Fitting a minibinder to an MGMT family protein

A protein surface that mixes charged and greasy side chains poses an awkward problem: a partner has to cover the nonpolar patches without burying a charge that it cannot pair. The site on this MGMT family protein was such a surface, with arginines and glutamates scattered among methionines, prolines and aromatic rings. All structures and outcomes here were computed rather than measured, so real binding may differ.

The target sequence was: MAFEMAVYEVVRLIPRGKVSTYGAVARCAGKGGARAVGSALARNPFAPEVPCHRVVRSNGALGGFSGQTEGPEMDRKTRMLRAEGVEVVKGVVDMDRFGVEPG

The 65-residue starting binder was: QNPPPSVDIWTREELERFLKNYEKKRQMLIDVLEKAEDENEKAAIRRMIAYLDLAREEVKKKLAQ

The binder had an opening loop and two helices. In the model, the loop lay along the target's L13, R16 and R54, and tucked I9 against the target's M80, A83 and E84. Both helices reached the target's loop from P45 to V50 and the start of its chain, with binder M48 resting on target M5, Y8, R12 and V50. Each round altered the template, meaning the best design so far, and was compared with it.

Round 1 combined W10Y, K25R and Y51W, and the modelled interaction got much weaker. All three original residues had touched the target's E49. W10 packed on it and on neighboring P48, K25 formed a salt bridge with it, and Y51 hydrogen-bonded to its backbone. The variant had no reliable placement on the target. These swaps kept each residue's chemical class but altered its shape, which this closely surrounded glutamate may not have tolerated.

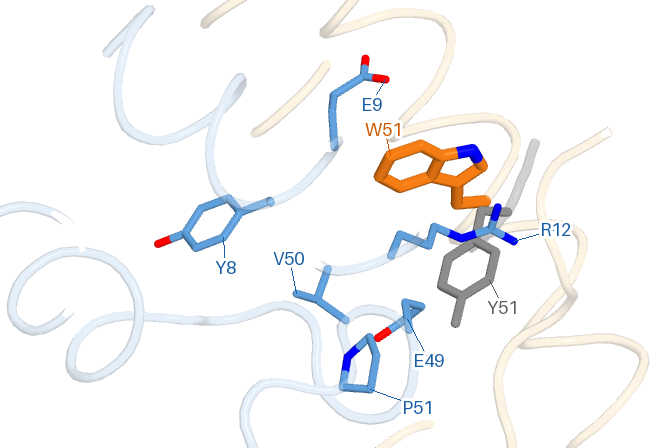
Y51W near target R12, E49 and V50, with the old side chain gray, the new one orange and target residues blue. Dashes in these pictures mark polar contacts in a single prediction; some don't hold up in repeat predictions, and the text doesn't count them.

In round 2, P3W, T11E and K25M gave a far poorer predicted binder, with no dependable pose. P3 had rested on target L13, while T11 only grazed target R79. Methionine keeps much of lysine's length but can neither pair with the target's E49 nor donate a hydrogen bond to its A47 backbone, as K25 had. That was a plausible cost, though inseparable from the other changes.

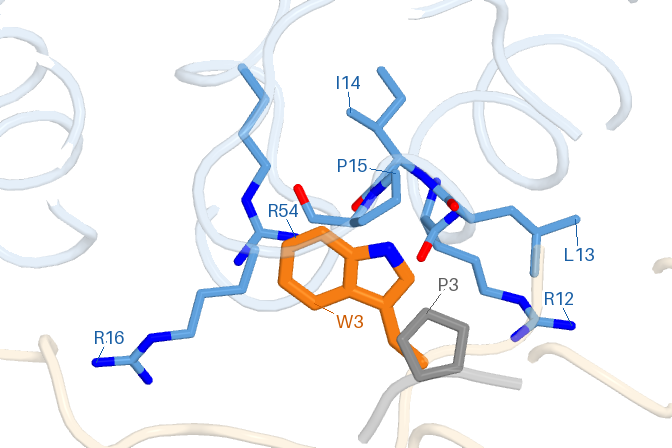
P3W near target L13, P15 and R16, with the variant laid onto the template's pose.

Round 3 tried S6R alone, which was predicted to impair binding severely. The small serine had hydrogen-bonded to target R54, and the variant could not be placed with confidence. Arginine probably brought too much bulk and positive charge to a spot flanked by the target's R54 and R16.

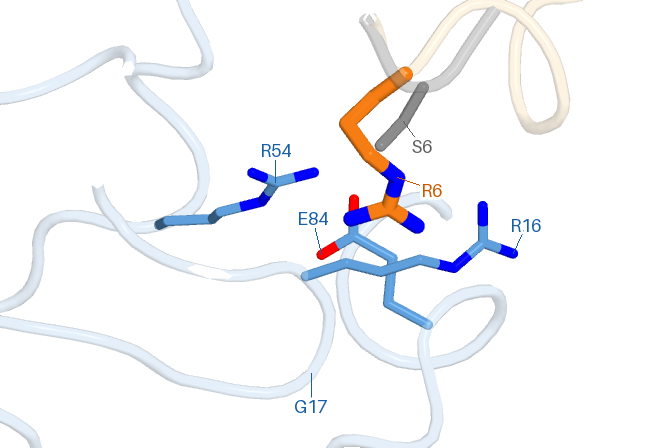
S6R near target R16, R54 and E84, overlaid on the template's pose.

With E14K, V32I and A55N in round 4, the modelled interaction weakened sharply and the pose became uncertain. E14 had formed salt bridges with target R76 and R79, so lysine would have turned attraction into repulsion. This was the most obvious suspect, although V32 had also packed on target M1. A55 had no lasting contact.

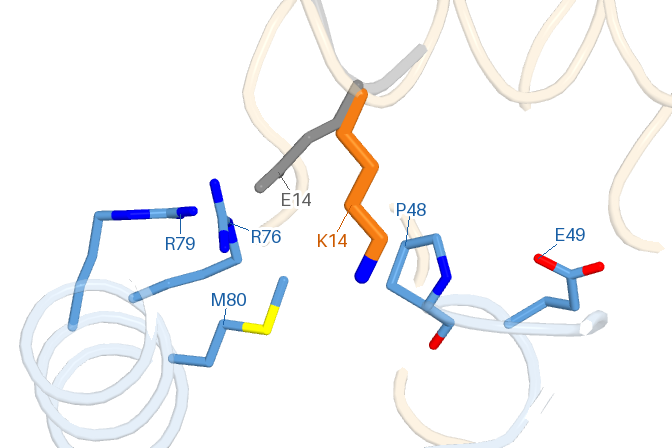
E14K near target R76 and R79, with the variant superimposed on the template's pose.

Round 5 paired E41N with A55L and produced a much poorer predicted binder. E41 had only packed against target A2, and A55 had no steady partner. Those modest contacts did little to explain why no convincing complex emerged.

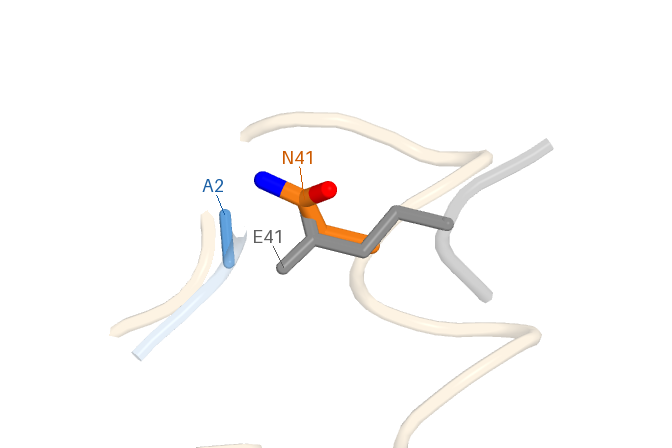
E41N beside target A2.

N2M, D8E and Y51F, in round 6, were predicted to impair binding greatly. N2 had lain on target L13, and D8 had paired with target R16. Glutamate holds the same charge farther out, while phenylalanine lacks the hydroxyl that presumably linked Y51 to the target's E49 backbone. Either could have mattered, but the model offered no trustworthy pose to examine.

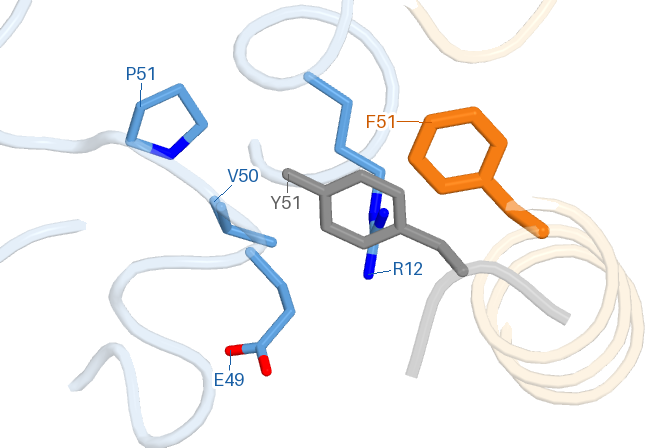
Y51F near target R12, E49, V50 and P51.

Round 7 made the single change A44I, and the modelled interaction got stronger. On the binder's second helix, alanine had reached only target E9. Isoleucine also packed on M5 and A6 of the same target helix, and the adjacent binder residue, I45, now touched M5 too. The larger nonpolar side chain apparently filled spare room, outweighing the loss of a backbone hydrogen bond from binder I9 to target R79. This design became the template.

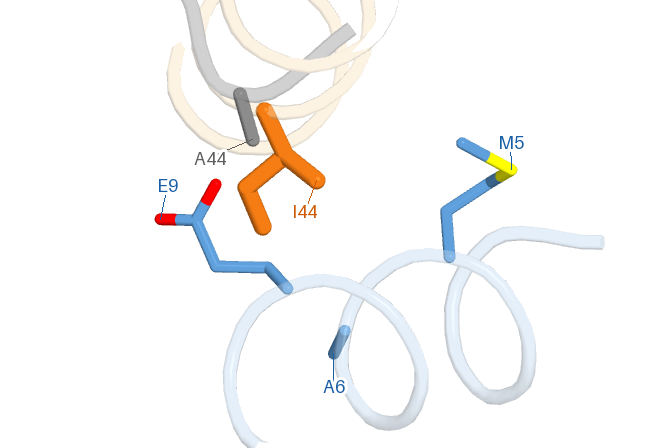
A44I against target M5, A6 and E9.

For round 8, E14D, K25L and R47W yielded a far poorer predicted binder that lacked a settled pose. Each change disturbed a salt bridge in the template: E14 with target R76, K25 with target E49, and R47 with target E9. Aspartate shortened the reach of the first, and the other replacements removed the charge altogether. Their separate costs remained unknown.

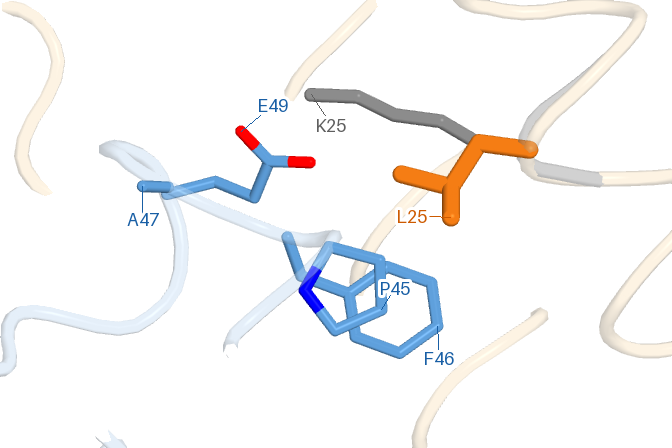
K25L near target F46, A47 and E49, laid onto the template's pose.

Round 9 introduced E37K and I45V, which were predicted to improve binding. Valine kept isoleucine's packing on target M5, and the backbone hydrogen bond between binder I9 and target R79 returned. Position 37, in the loop between the binder's helices, had no steady contact before or after. A smaller neighbor for I44 may have let the binder settle better, though neither change was tested alone. Both were carried forward.

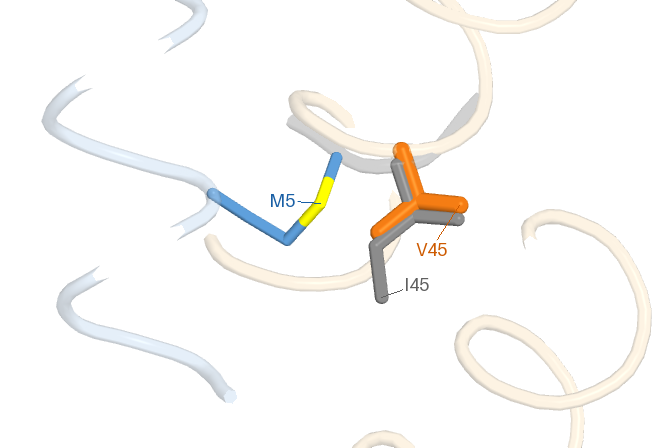
I45V beside target M5.

In round 10, E23P, I44A and V45I made the modelled interaction far weaker, leaving no credible pose. The latter two restored the starting residues opposite target M5, giving up the bulk of I44. E23 had no regular target contact, but proline lacks a backbone NH and could have disrupted the first helix.

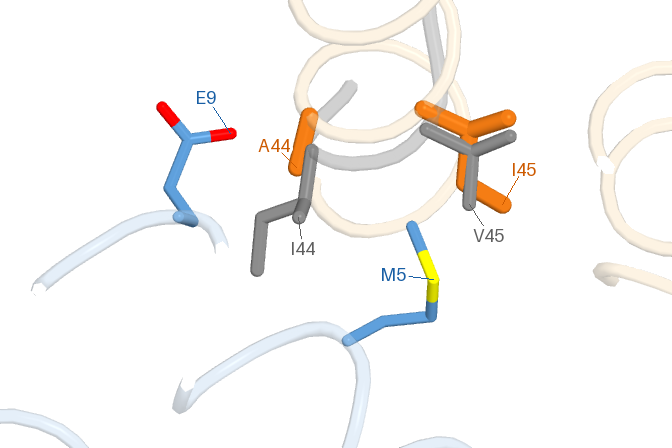
I44A and V45I near target M5 and E9.

K62L was the only change in round 11, and it was predicted to impair binding heavily. K62 sat near the end of the second helix with no steady target partner, so contacts did not explain the loss of a reliable pose. The result also urged caution elsewhere, since a large predicted loss did not require changing an interface residue.

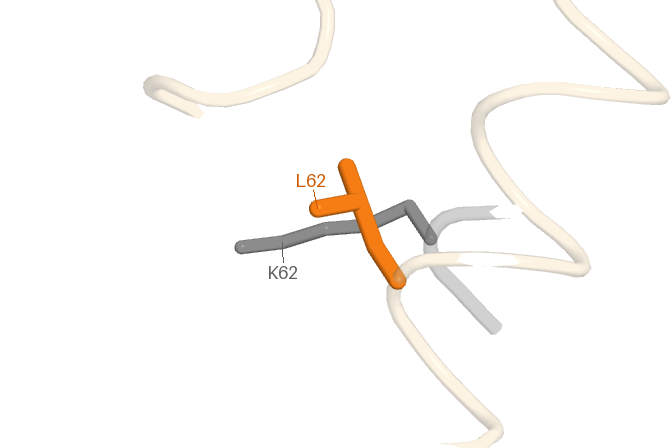
K62L, with no target residue close enough to be drawn.

Round 12 tested Y51V by itself and gave a much poorer predicted binder, with uncertain placement. Tyrosine had packed on target R12 and E49 while hydrogen-bonding to the E49 backbone. Valine has neither the ring nor the hydroxyl, and is less suited to a helix. Together with the earlier tryptophan and phenylalanine variants, this suggested a need for tyrosine's particular shape and polar tip.

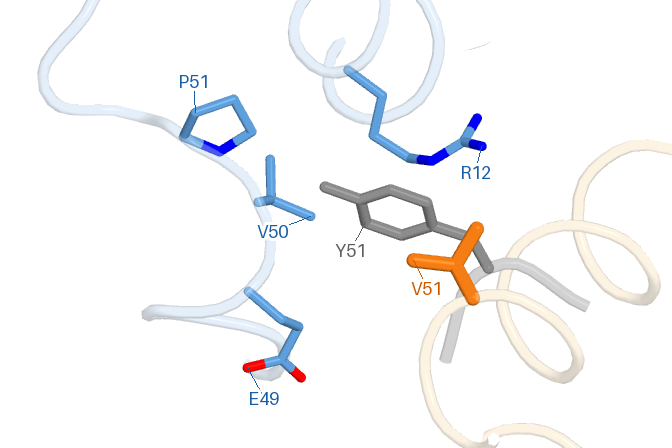
Y51V near target R12, E49 and V50.

L15K, R17E and V59A came together in round 13, and the modelled interaction strengthened. None of these helical positions held a steady target contact before or after. Binder P3 regained its packing on target L13, which had lapsed since the start. Any benefit was probably indirect, and the contacts did not reveal which change supplied it. All three entered the template.

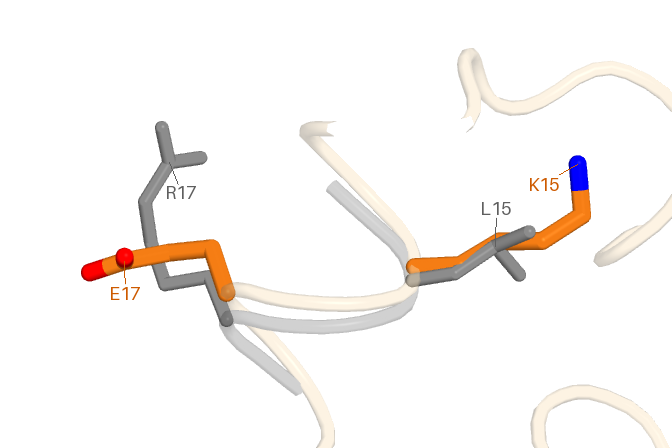
L15K and R17E, with no target residue near enough to show.

Round 14 brought D8N, E14L and Y51F, a set predicted to impair binding drastically. It neutralized the acids that had paired with target R16, R76 and R79, and again removed the tyrosine hydroxyl near target E49. No well-defined complex remained, plausibly because several polar anchors went at once.

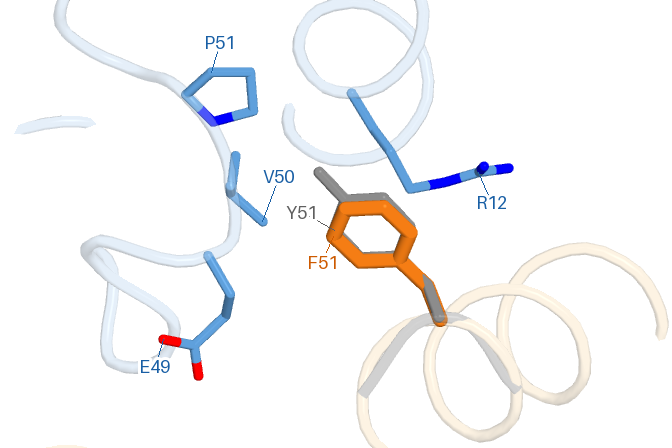
Y51F near target R12 and E49, with the variant overlaid on the template's pose.

In round 15, N2E, S6D and E23P gave a poorer predicted binder. E2 replaced asparagine's hydrogen bond to target R12 with a salt bridge, though it also approached the like charge of target E9. D6 formed salt bridges with target R16 and R54, and binder I44 touched target A6 again. However, binder I9 shifted onto target R16, losing its packing on target M80 and A83 and its backbone hydrogen bond to R79. The new charge pairs may have pulled the loop out of place, or P23, which made no steady contact, may have strained its helix.

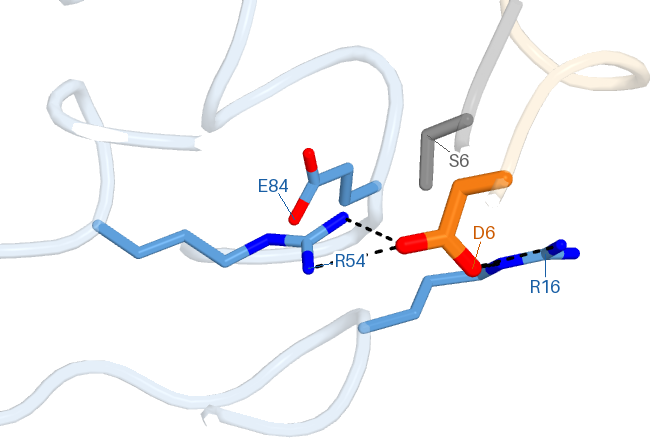
S6D near target R16, R54 and E84.

Round 16 combined N2E with K24M and K60E, and these were predicted to improve binding. E2 again traded a hydrogen bond for a salt bridge with target R12, and now also packed on target L13, despite remaining close to target E9. Positions 24 and 60 had no lasting contact in either form. The salt bridge was a reasonable source of the gain, but N2E was never isolated. The variant became the template.

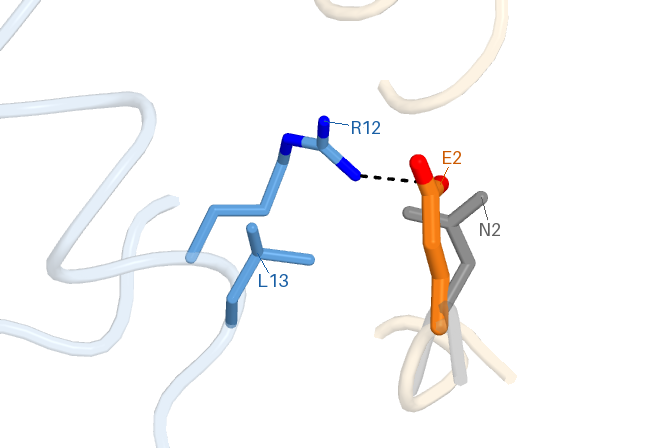
N2E beside target R12 and L13.

With I44A and R47L in round 17, the modelled interaction became much weaker and no firm pose was found. Alanine withdrew the bulk that had covered target M5. Leucine removed R47's unfavorable proximity to target R12, but also its salt bridge with target E9. Any relief from repulsion evidently did not make up for the combined losses.

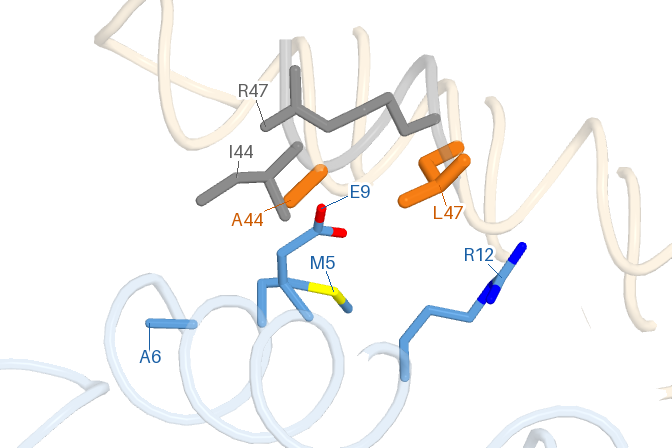
I44A and R47L near target M5, A6, E9 and R12.

F18N, L29Q and R47M, in round 18, made a far poorer predicted binder, again without a secure pose. F18 had packed on target E49, and L29 on target M5 and F46. Polar amides were likely poor substitutes for that nonpolar cover, and methionine could not keep the salt bridge to target E9.

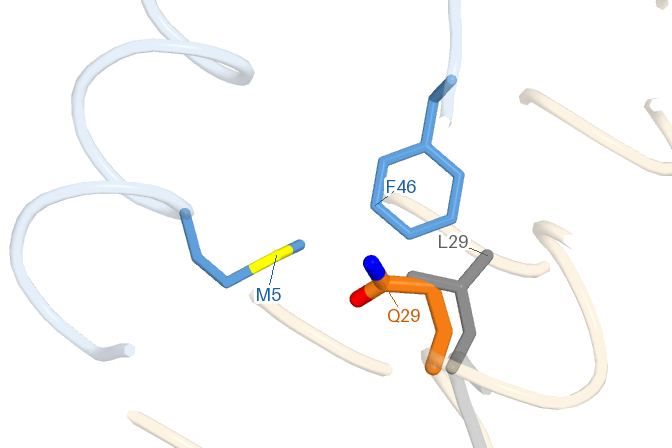
L29Q near target M5 and F46, superimposed on the template's pose.

The best design overall came from round 16. It carried N2E, L15K, R17E, K24M, E37K, A44I, I45V, V59A and K60E, had a confidently modelled interface, and was a far better predicted binder than the start.

Its sequence was: QEPPPSVDIWTREEKEEFLKNYEMKRQMLIDVLEKAKDENEKAIVRRMIAYLDLAREEAEKKLAQ

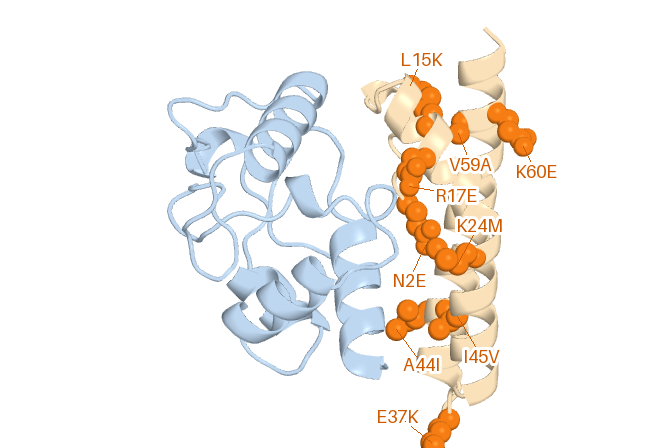
The final complex, with the target pale blue, the binder pale orange and side chains that differ from the start as orange spheres.

For this target, the predictions favored nonpolar cover around its M5 and F46, supplied by binder L29, I44, V45 and M48, with the clearest evidence for isoleucine over alanine at 44. They favored surrounding target E49 with W10, F18, L52, a positive K25 and a hydrogen-bonding Y51. In the opening loop, they favored a small, neutral S6 beside target R54 and I9 seated on target M80 and A83. The preferred designs also matched charges, placing binder E2, D8 and E14 opposite target R12, R16 and R79, and binder R47 opposite target E9, although those positions were only tested alongside other changes. The predictions argued against arginine at 6, valine at 51 and, for unexplained reasons, leucine at 62, and more tentatively against proline within a helix, removing paired charges, or adding salt bridges at the expense of existing packing.